The target is the HicB-like antitoxin of toxin-antitoxin system domain-containing protein from Blautia obeum, possibly a single domain of it.

Target sequence: MNYCIVMKYSAKGNCYIVTVPDLPGCMADERTPNEAFENVKNVIQEWIDTAKTAGREVPEPSFGQDNF

Starting minibinder sequence: SRKRVRIRGELIFFVRRRNEDGEETVEVVPVAEIEIVRIVPDDEEEVERVIDEALSEVFAAFERMREEFEREEGVEVDEVLIIIIDIEEDDEDN

Co-folded model of the target and the binder:
């Protein structure tokens, strides 16, 4: 799984928010970056499973992937 | 057979400062680009373990960099880390 992952640290909230540009609405937030990364891996799979069940296409990884 | 795991990342700080007019500004500071390559056995559990370990080291290093920057500059910093992980066969193409 090679989707680009964007992890933001908020100083005010002291938390990490992870989003996946190619999968709209795919996100996780946790107090540590390790937990956020592990959680988003699960959310990616759930997003994909839901899209397949609904008969929707799963976007291919495209952000940062032009040379692969 | 083996796998080549490549982790690429870019760390960006968003630095909030207040100028003499009382306006808050945001400065975008590109801090680091990283590339970590590991050659590992072709085993799903081992690949995942290596990725988790490498990212844990990256996260710790970037946290130290943020804390040092905040201390030296006397500011609060939000950060963005962009991560791409590629896994390829590592046969005789080295």
């Amino acid at each position: 799984m090679n989707y680009c992952i964007v992890m933001k640290y908020s100083a005010k909230g002291n938390c990490y928010i992870v989003t996946v540009p190619d999968l709209p609405g795919c996100m996780a937030d946790e107090r540590t970056p390790n937990e956020a990364f592990e959680n988003v891996k699960n959310v990616i799979q759930e997003w994909i499973d839901t899209a397949k069940t609904a008969g929707r296409e799963v976007p291919e990884p495209s952000f940062g992937q032009d040379n692969f | 057979s083996r796998k080549r795991v490549r982790i690429r990342g870019e760390l960006i700080f968003f630095v909030r400062r207040r100028n003499e007019d009382g306006e808050e500004t945001v400065e975008v500071v590109p801090v680091a680009e990283i590339e970590i390559v590991r050659i590992v056995p072709d085993d799903e559990e081992e690949v995942e373990r290596v990725i988790d370990e490498a990212l844990s080291e990256v996260f710790a290093a970037f946290e130290r960099m943020r804390e040092e920057f905040e201390r030296e500059e006397g500011v609060e910093v939000d950060e963005v880390l962009i991560i791409i992980i590629d896994i390829e066969e590592d046969d005789e193409d080295n």

All structures and outcomes here are computed by a structural model, and none has been verified by measurement.

Q: In the binder's third strand, Ile85 rests against target Phe37, while Glu88 makes no lasting contact. Does the Ile85Glu/Glu88Tyr mutant gain or lose predicted affinity?

A: It loses predicted affinity. Glu85 only grazes target Cys4 and Phe63, and Tyr88 only grazes Gln65. Trading a hydrophobic contact for a charge may be costly, though the two mutations cannot be judged separately.

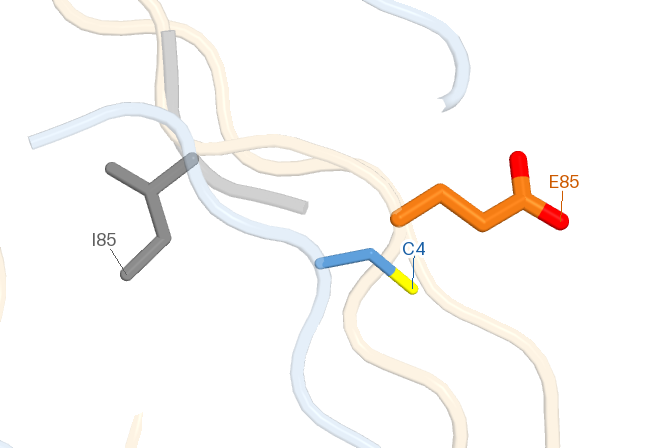
Ile85Glu near target Cys4, with the old binder laid onto the new pose, the old side chain gray, the new one orange and the target blue. Throughout, dashed lines are the polar contacts of just the one model drawn; the discussion ignores those that don't recur across predictions.

Q: Phe59, in the binder's first helix, nestles among target Met7, Pro33, Asn34 and Phe37. Strand residue Ile82 brushes target Cys4, Ile5 and Val6. Is Phe59His/Ile82Met predicted to be beneficial, detrimental or neutral?

A: Strongly detrimental. The model cannot place this mutant reliably. The smaller, more polar histidine probably suits the largely hydrophobic patch poorly, but Met82 may share the blame.

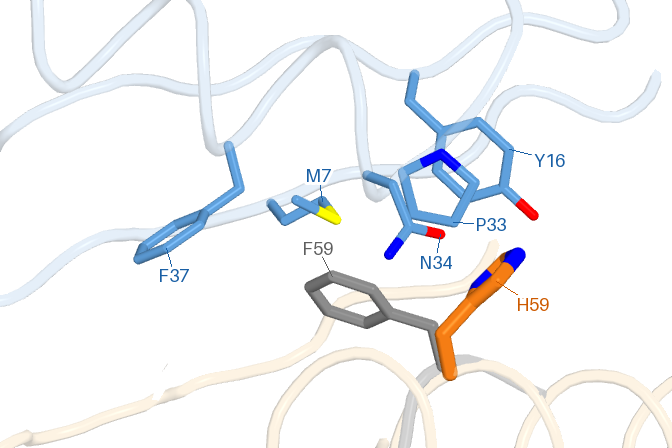
Phe59His, laid onto the earlier pose, with target Met7, Tyr16, Pro33, Asn34 and Phe37.

Q: The binder's helical Arg66 lies against target Tyr9 and hydrogen-bonds to Tyr16. Can you help me understand how Arg66Lys affects modelled recognition?

A: Modelled recognition suffers. Lys66 still reaches Tyr9, but the bond to Tyr16 passes to binder Glu79. Charge alone seems insufficient here; arginine's reach and flat hydrogen-bonding tip probably suit the tyrosines better.

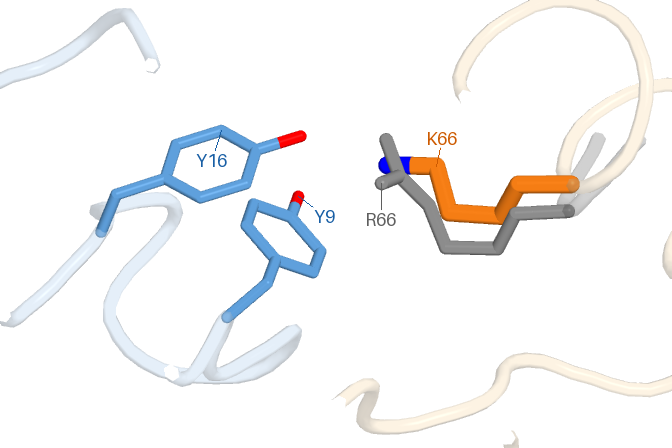
Arg66Lys with target Tyr9 and Tyr16.

Q: Binder Phe59 covers the patch around target Met7 and Phe37, and loop residue Glu76 lightly meets target Ala11. Does Phe59Val/Glu76Lys weaken or strengthen predicted binding?

A: It greatly weakens predicted binding, leaving no trustworthy placement. Valine is hydrophobic but likely too short to fill the ring's space. Both mutants at position 59 point to a need for phenylalanine, although each carries a second mutation.

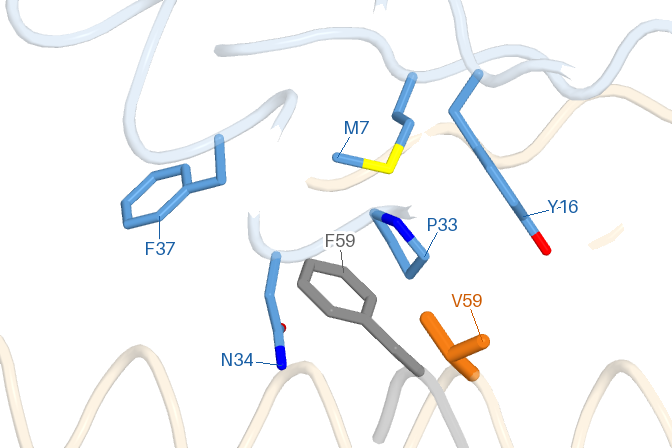
Phe59Val with target Met7, Tyr16, Pro33, Asn34 and Phe37.

Q: In the binder's third strand, Glu79 pairs its backbone with target Tyr9 and leans on that residue. Ile84 contacts target Cys4, Gly64 and Gln65. Does Glu79Val/Ile84Asn gain or lose computed affinity?

A: It loses computed affinity. Val79 keeps only the backbone bond, Asn84 keeps only Cys4, and binder Arg66 lets go of Tyr16. Reduced packing is a plausible cause, but neither mutation is isolated.

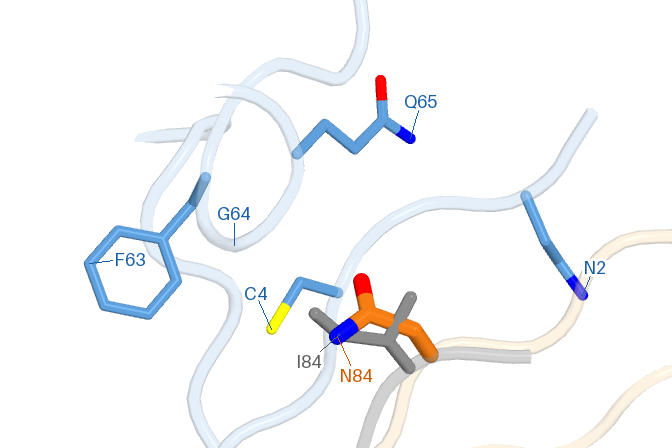
Ile84Asn with target Asn2, Cys4, Phe63, Gly64 and Gln65.

Q: Ser56, on the binder's helix, hydrogen-bonds to target Asn34. Which predicted label fits Ser56Glu: beneficial, detrimental or neutral?

A: Detrimental. Glu56 only skims Asn34, and the bond from binder Arg66 to target Tyr16 also disappears. Glutamate may be too long to bond with so close a partner.

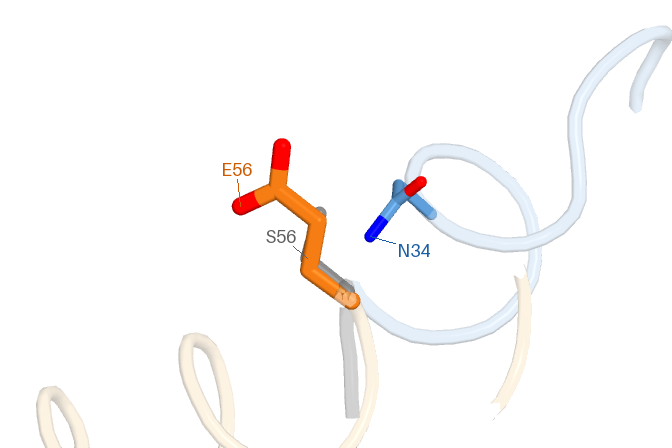
Ser56Glu with target Asn34.

Q: Asp86, in the binder's third strand, has only glancing contact with target Asn2 and Gln65. I wonder what Asp86Phe does to predicted recognition?

A: Predicted recognition looks essentially the same. The ring settles against target Met1, Asn2, Ile5 and Phe37, and the binder shifts. Binder Asp78 and Val80 form new backbone pairings with target Ala11 and Tyr9, but Arg66 leaves both tyrosines. Gains and losses appear to cancel, and the starting design stays.

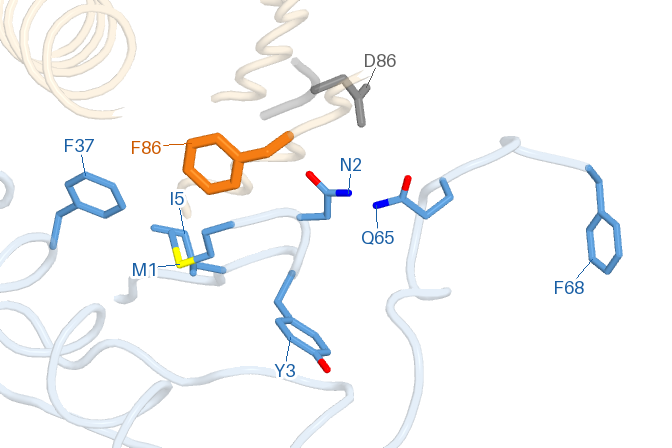
Asp86Phe with target Met1, Asn2, Ile5 and Phe37 among its neighbours.

Q: Binder Arg66 engages target Tyr9 and Tyr16, while strand residue Leu81 pairs its backbone with target Met7. Does Arg66Lys/Leu81Phe weaken or strengthen modelled binding?

A: It weakens modelled binding. Phe81 keeps the pairing and adds packing against Met7, but Lys66 lacks the Tyr16 bond, and binder Asp78 loses its bond to target Ala11. Arg66Lys is already unfavorable alone, and the new ring evidently does not rescue it.

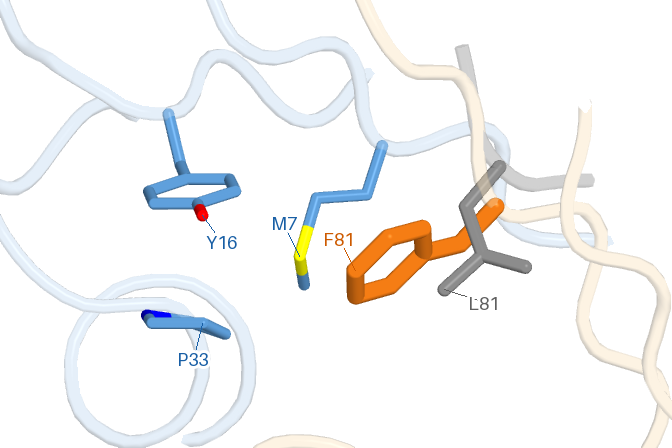
Leu81Phe with target Met7, Tyr16 and Pro33.

Q: On the binder's helix, Asp52 forms a salt bridge with target Lys41, and Arg66 holds the two target tyrosines. Is Asp52Trp/Arg66Val expected to gain or lose affinity?

A: It is expected to lose a great deal, and its placement becomes uncertain. Tryptophan cannot form the salt bridge, and valine's side chain cannot hydrogen-bond. Either loss, or both, could be responsible.

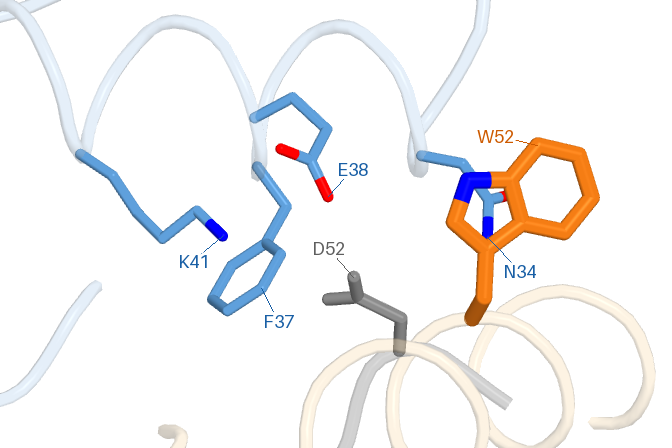
Asp52Trp with target Asn34, Phe37, Glu38 and Lys41.

Q: The binder's helical Leu55 presses against target Phe37, and loop residue Glu76 just reaches target Ala11. Would you predict Leu55Arg/Glu76Tyr to be beneficial, detrimental or neutral?

A: Highly detrimental in the model, which finds no dependable complex. A long, charged side chain probably fits poorly where leucine covers an aromatic ring, though Tyr76 may contribute.

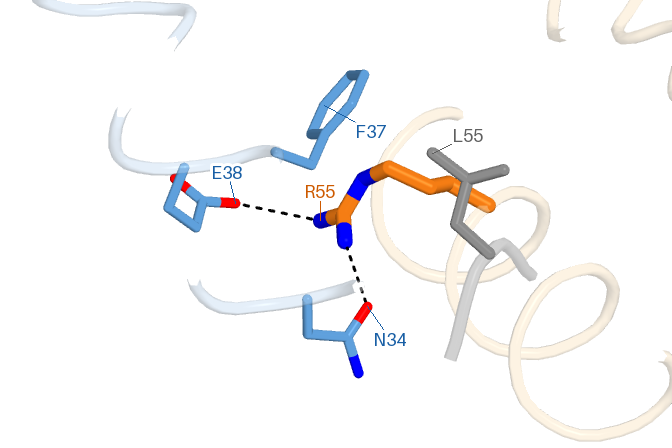
Leu55Arg with target Asn34, Phe37 and Glu38.

Q: Binder Leu55 sits on target Phe37, and binder Ile84 against Cys4, Gly64 and Gln65. Could you explain how Leu55Glu/Ile84Glu affects computed recognition?

A: Computed recognition suffers badly, with no convincing arrangement of the two chains. Both mutations put a charge into a hydrophobic contact, where shedding water is likely to be expensive.

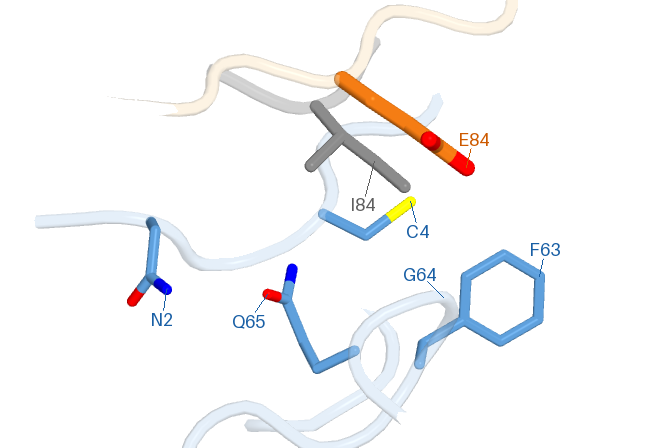
Ile84Glu, laid onto the earlier pose, with target Asn2, Cys4, Phe63, Gly64 and Gln65.

Q: Binder Glu79 both pairs with and leans against target Tyr9. Does Glu79Ala weaken or strengthen predicted binding?

A: It strengthens predicted binding, and this mutant becomes the best design so far. Ala79 retains the backbone bond. Binder Phe62 now meets target Met7 and Tyr16, and Arg66 gains a hydrogen bond to Tyr9, although binder Ile51 and Ile85 leave Phe37. The small methyl group may let the helix settle closer to the tyrosines.

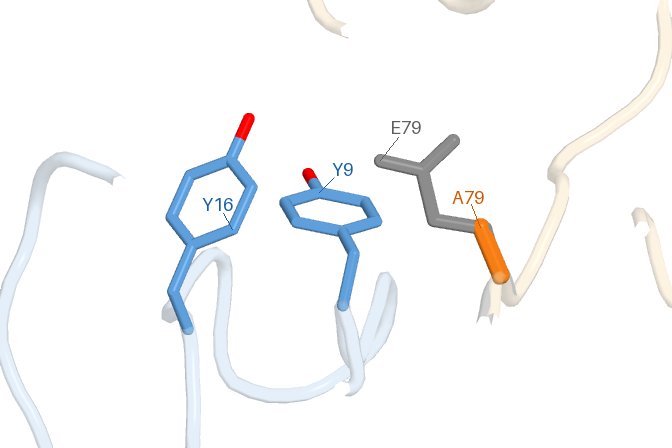
Glu79Ala with target Tyr9 and Tyr16.

Q: With Ala79 carried forward, binder Ile85 only brushes target Met1 and Asn2. Does Ile85His gain or lose modelled affinity against the best design so far?

A: It loses modelled affinity, even though His85 hydrogen-bonds to the backbone of Met1 and rests on Asn2. The contacts do not explain this result.

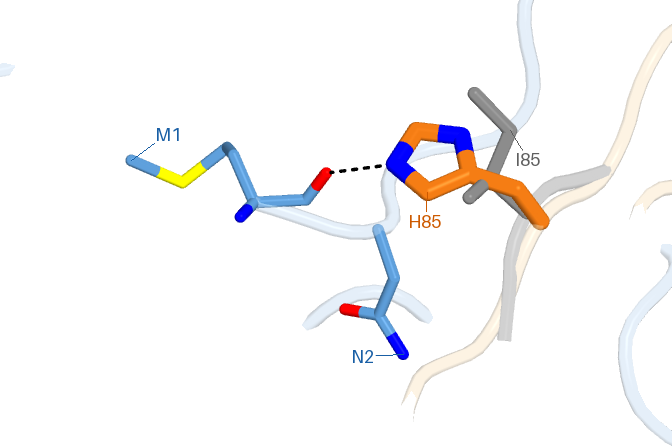
Ile85His with target Met1 and Asn2.

Q: Binder Leu55 covers target Phe37, and Arg66 now hydrogen-bonds to both Tyr9 and Tyr16. Choose a predicted label for Leu55Glu/Arg66Met: beneficial, detrimental or neutral?

A: Severely detrimental. Glu55 still meets Phe37 and forms a salt bridge with target Lys41, but it lies near the like-charged Glu38, and binder Glu48 and Asp52 lose their bridges to Lys41. Met66 touches Tyr9 without bonding to either tyrosine. Some added packing along the binder's strand apparently cannot offset these losses.

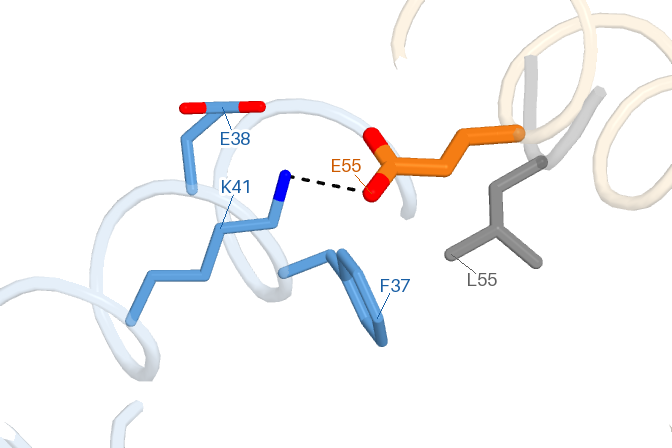
Leu55Glu with target Phe37, Glu38 and Lys41.

Q: Val80, in the binder's third strand, is in faint contact with target Val6, Met7 and Lys8. I wonder how Val80Glu changes predicted recognition?

A: Predicted recognition is about the same, so the mutation is not adopted here. Glu80 stretches along Val6 and Lys8, and binder Ile87 gains a backbone hydrogen bond to target Asn2. The position seems to tolerate a charge without clearly profiting from it.

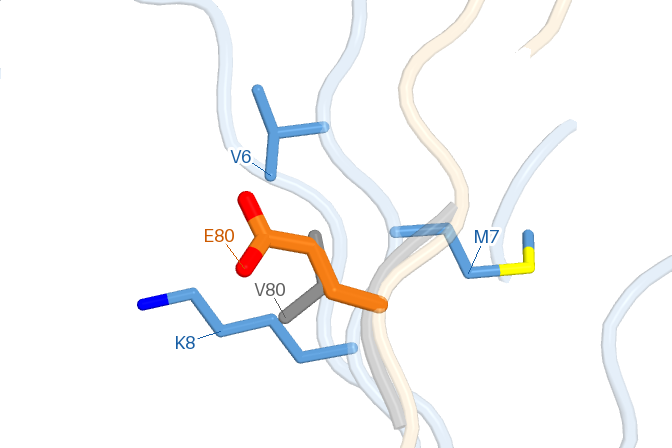
Val80Glu with target Val6, Met7 and Lys8.

Q: Arg8, in the binder's first strand, skims target Gly64 and Phe68. The helical Glu63 hydrogen-bonds to target Tyr16 and lies against it and Pro33. Does Arg8Lys/Glu63Phe weaken or strengthen computed binding?

A: It weakens computed binding. Lys8 rests on Phe68, but Phe63 hardly reaches Tyr16, and binder Arg66 loses its bonds to both tyrosines. Disruption of this polar network is the likeliest cause, though neither mutation is tested alone.

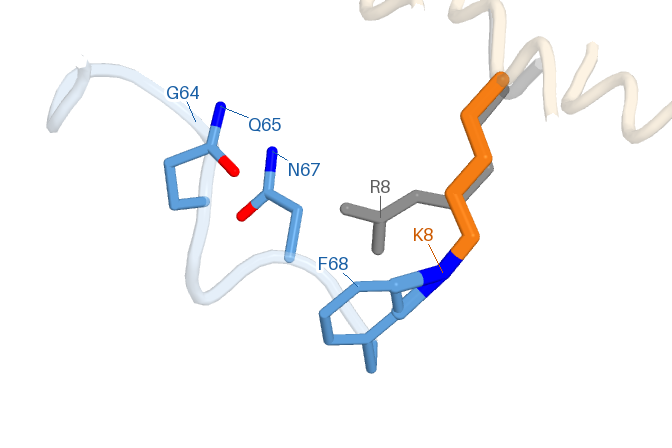
Arg8Lys with target Gly64, Gln65, Asn67 and Phe68.

Q: Binder Ala79 pairs its backbone with target Tyr9. Does Ala79Ser gain or lose predicted affinity?

A: It loses predicted affinity. The pairing survives, but binder Phe62 leaves target Met7 and Tyr16, and Arg66 loses its bond to Tyr9. These are the contacts that came with alanine, which suggests that this position needs to be nonpolar as well as small.

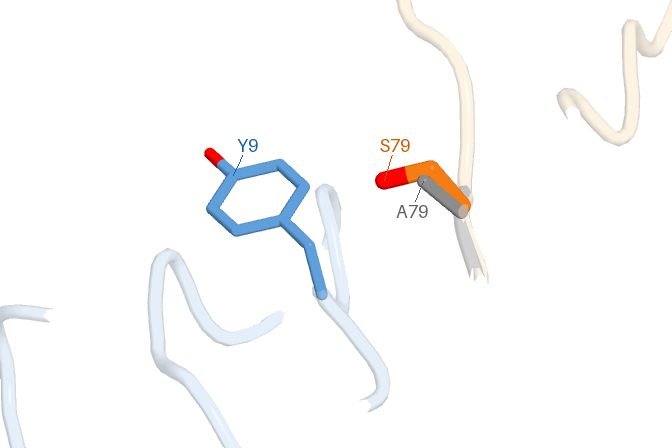
Ala79Ser with target Tyr9.

Q: Binder Val80 grazes target Val6, Met7 and Lys8, while Ile84 contacts Cys4, Gly64 and Phe68. Is Val80Glu/Ile84Leu beneficial, detrimental or neutral in the model?

A: Beneficial, and both mutations join the best design so far. Glu80 again lies along Val6 and Lys8, Leu84 fits against Cys4, Gln65 and Phe68, and binder Arg8 bonds to the backbone of Phe68. Since Val80Glu alone is neutral, leucine's different branching probably drives the gain, perhaps with help from Glu80.

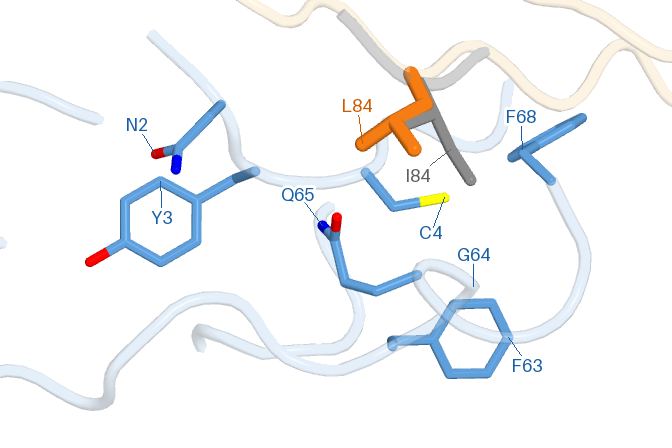
Ile84Leu with target Cys4, Gly64, Gln65 and Phe68 among its neighbours.

Q: Glu10, in the binder's first strand, has no stable target contact, and the helical Ser56 hydrogen-bonds to target Asn34. Can you help me understand the effect of Glu10Lys/Ser56Asp on modelled recognition?

A: Modelled recognition improves, and both mutations are kept. Lys10 lies against target Phe68, though binder Arg8 loses its backbone bond there. Asp56 preserves the Asn34 bond, probably because it is shorter than glutamate. The credit cannot be divided between the two.

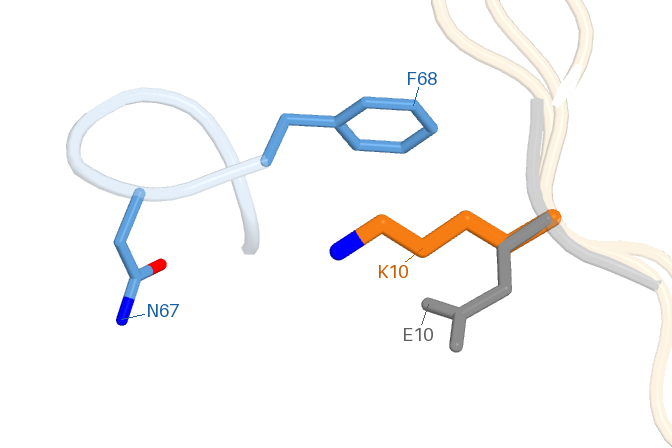
Glu10Lys with target Asn67 and Phe68.

This mutant is the best design overall. It carries Glu10Lys/Ser56Asp/Glu79Ala/Val80Glu/Ile84Leu, has a confidently modelled interface and is predicted to bind far better than the starting design.

Final sequence: SRKRVRIRGKLIFFVRRRNEDGEETVEVVPVAEIEIVRIVPDDEEEVERVIDEALDEVFAAFERMREEFEREEGVEVDAELIILIDIEEDDEDN

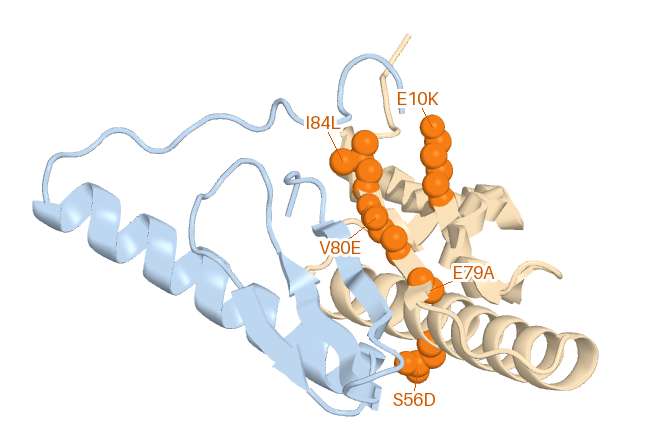
The whole final complex, with the target pale blue, the binder pale orange and the side chains that differ from the start as orange spheres.

For this target, the predictions favor a binder strand that pairs through positions 79, 81 and 83 with the backbone of target Tyr9, Met7 and Ile5. Alanine is the preferred side chain at 79. Hydrophobic leucine suits 84, against target Cys4, Gln65 and Phe68, while the binder's long Arg8 and Lys10 also rest on Phe68.

On the helix, they favor hydrophobic Leu55, Phe59 and Phe62 over the surface formed by target Phe37, Pro33, Met7 and Tyr16. Polar partners surround this core: arginine at 66 for both target tyrosines, glutamate at 63 for Tyr16, a short hydrogen-bonding residue at 56 for Asn34, and an acid at 48 for Lys41.

The predictions argue against lysine at 66, glutamate at 56, serine at 79 and histidine at 85. On the less direct evidence of double mutants, they also discourage a charge at 55, a polar residue at 84 and a smaller side chain at 59. Extra contacts are no guarantee of better predicted binding, especially when they cost the hydrogen bonds to the target's tyrosines.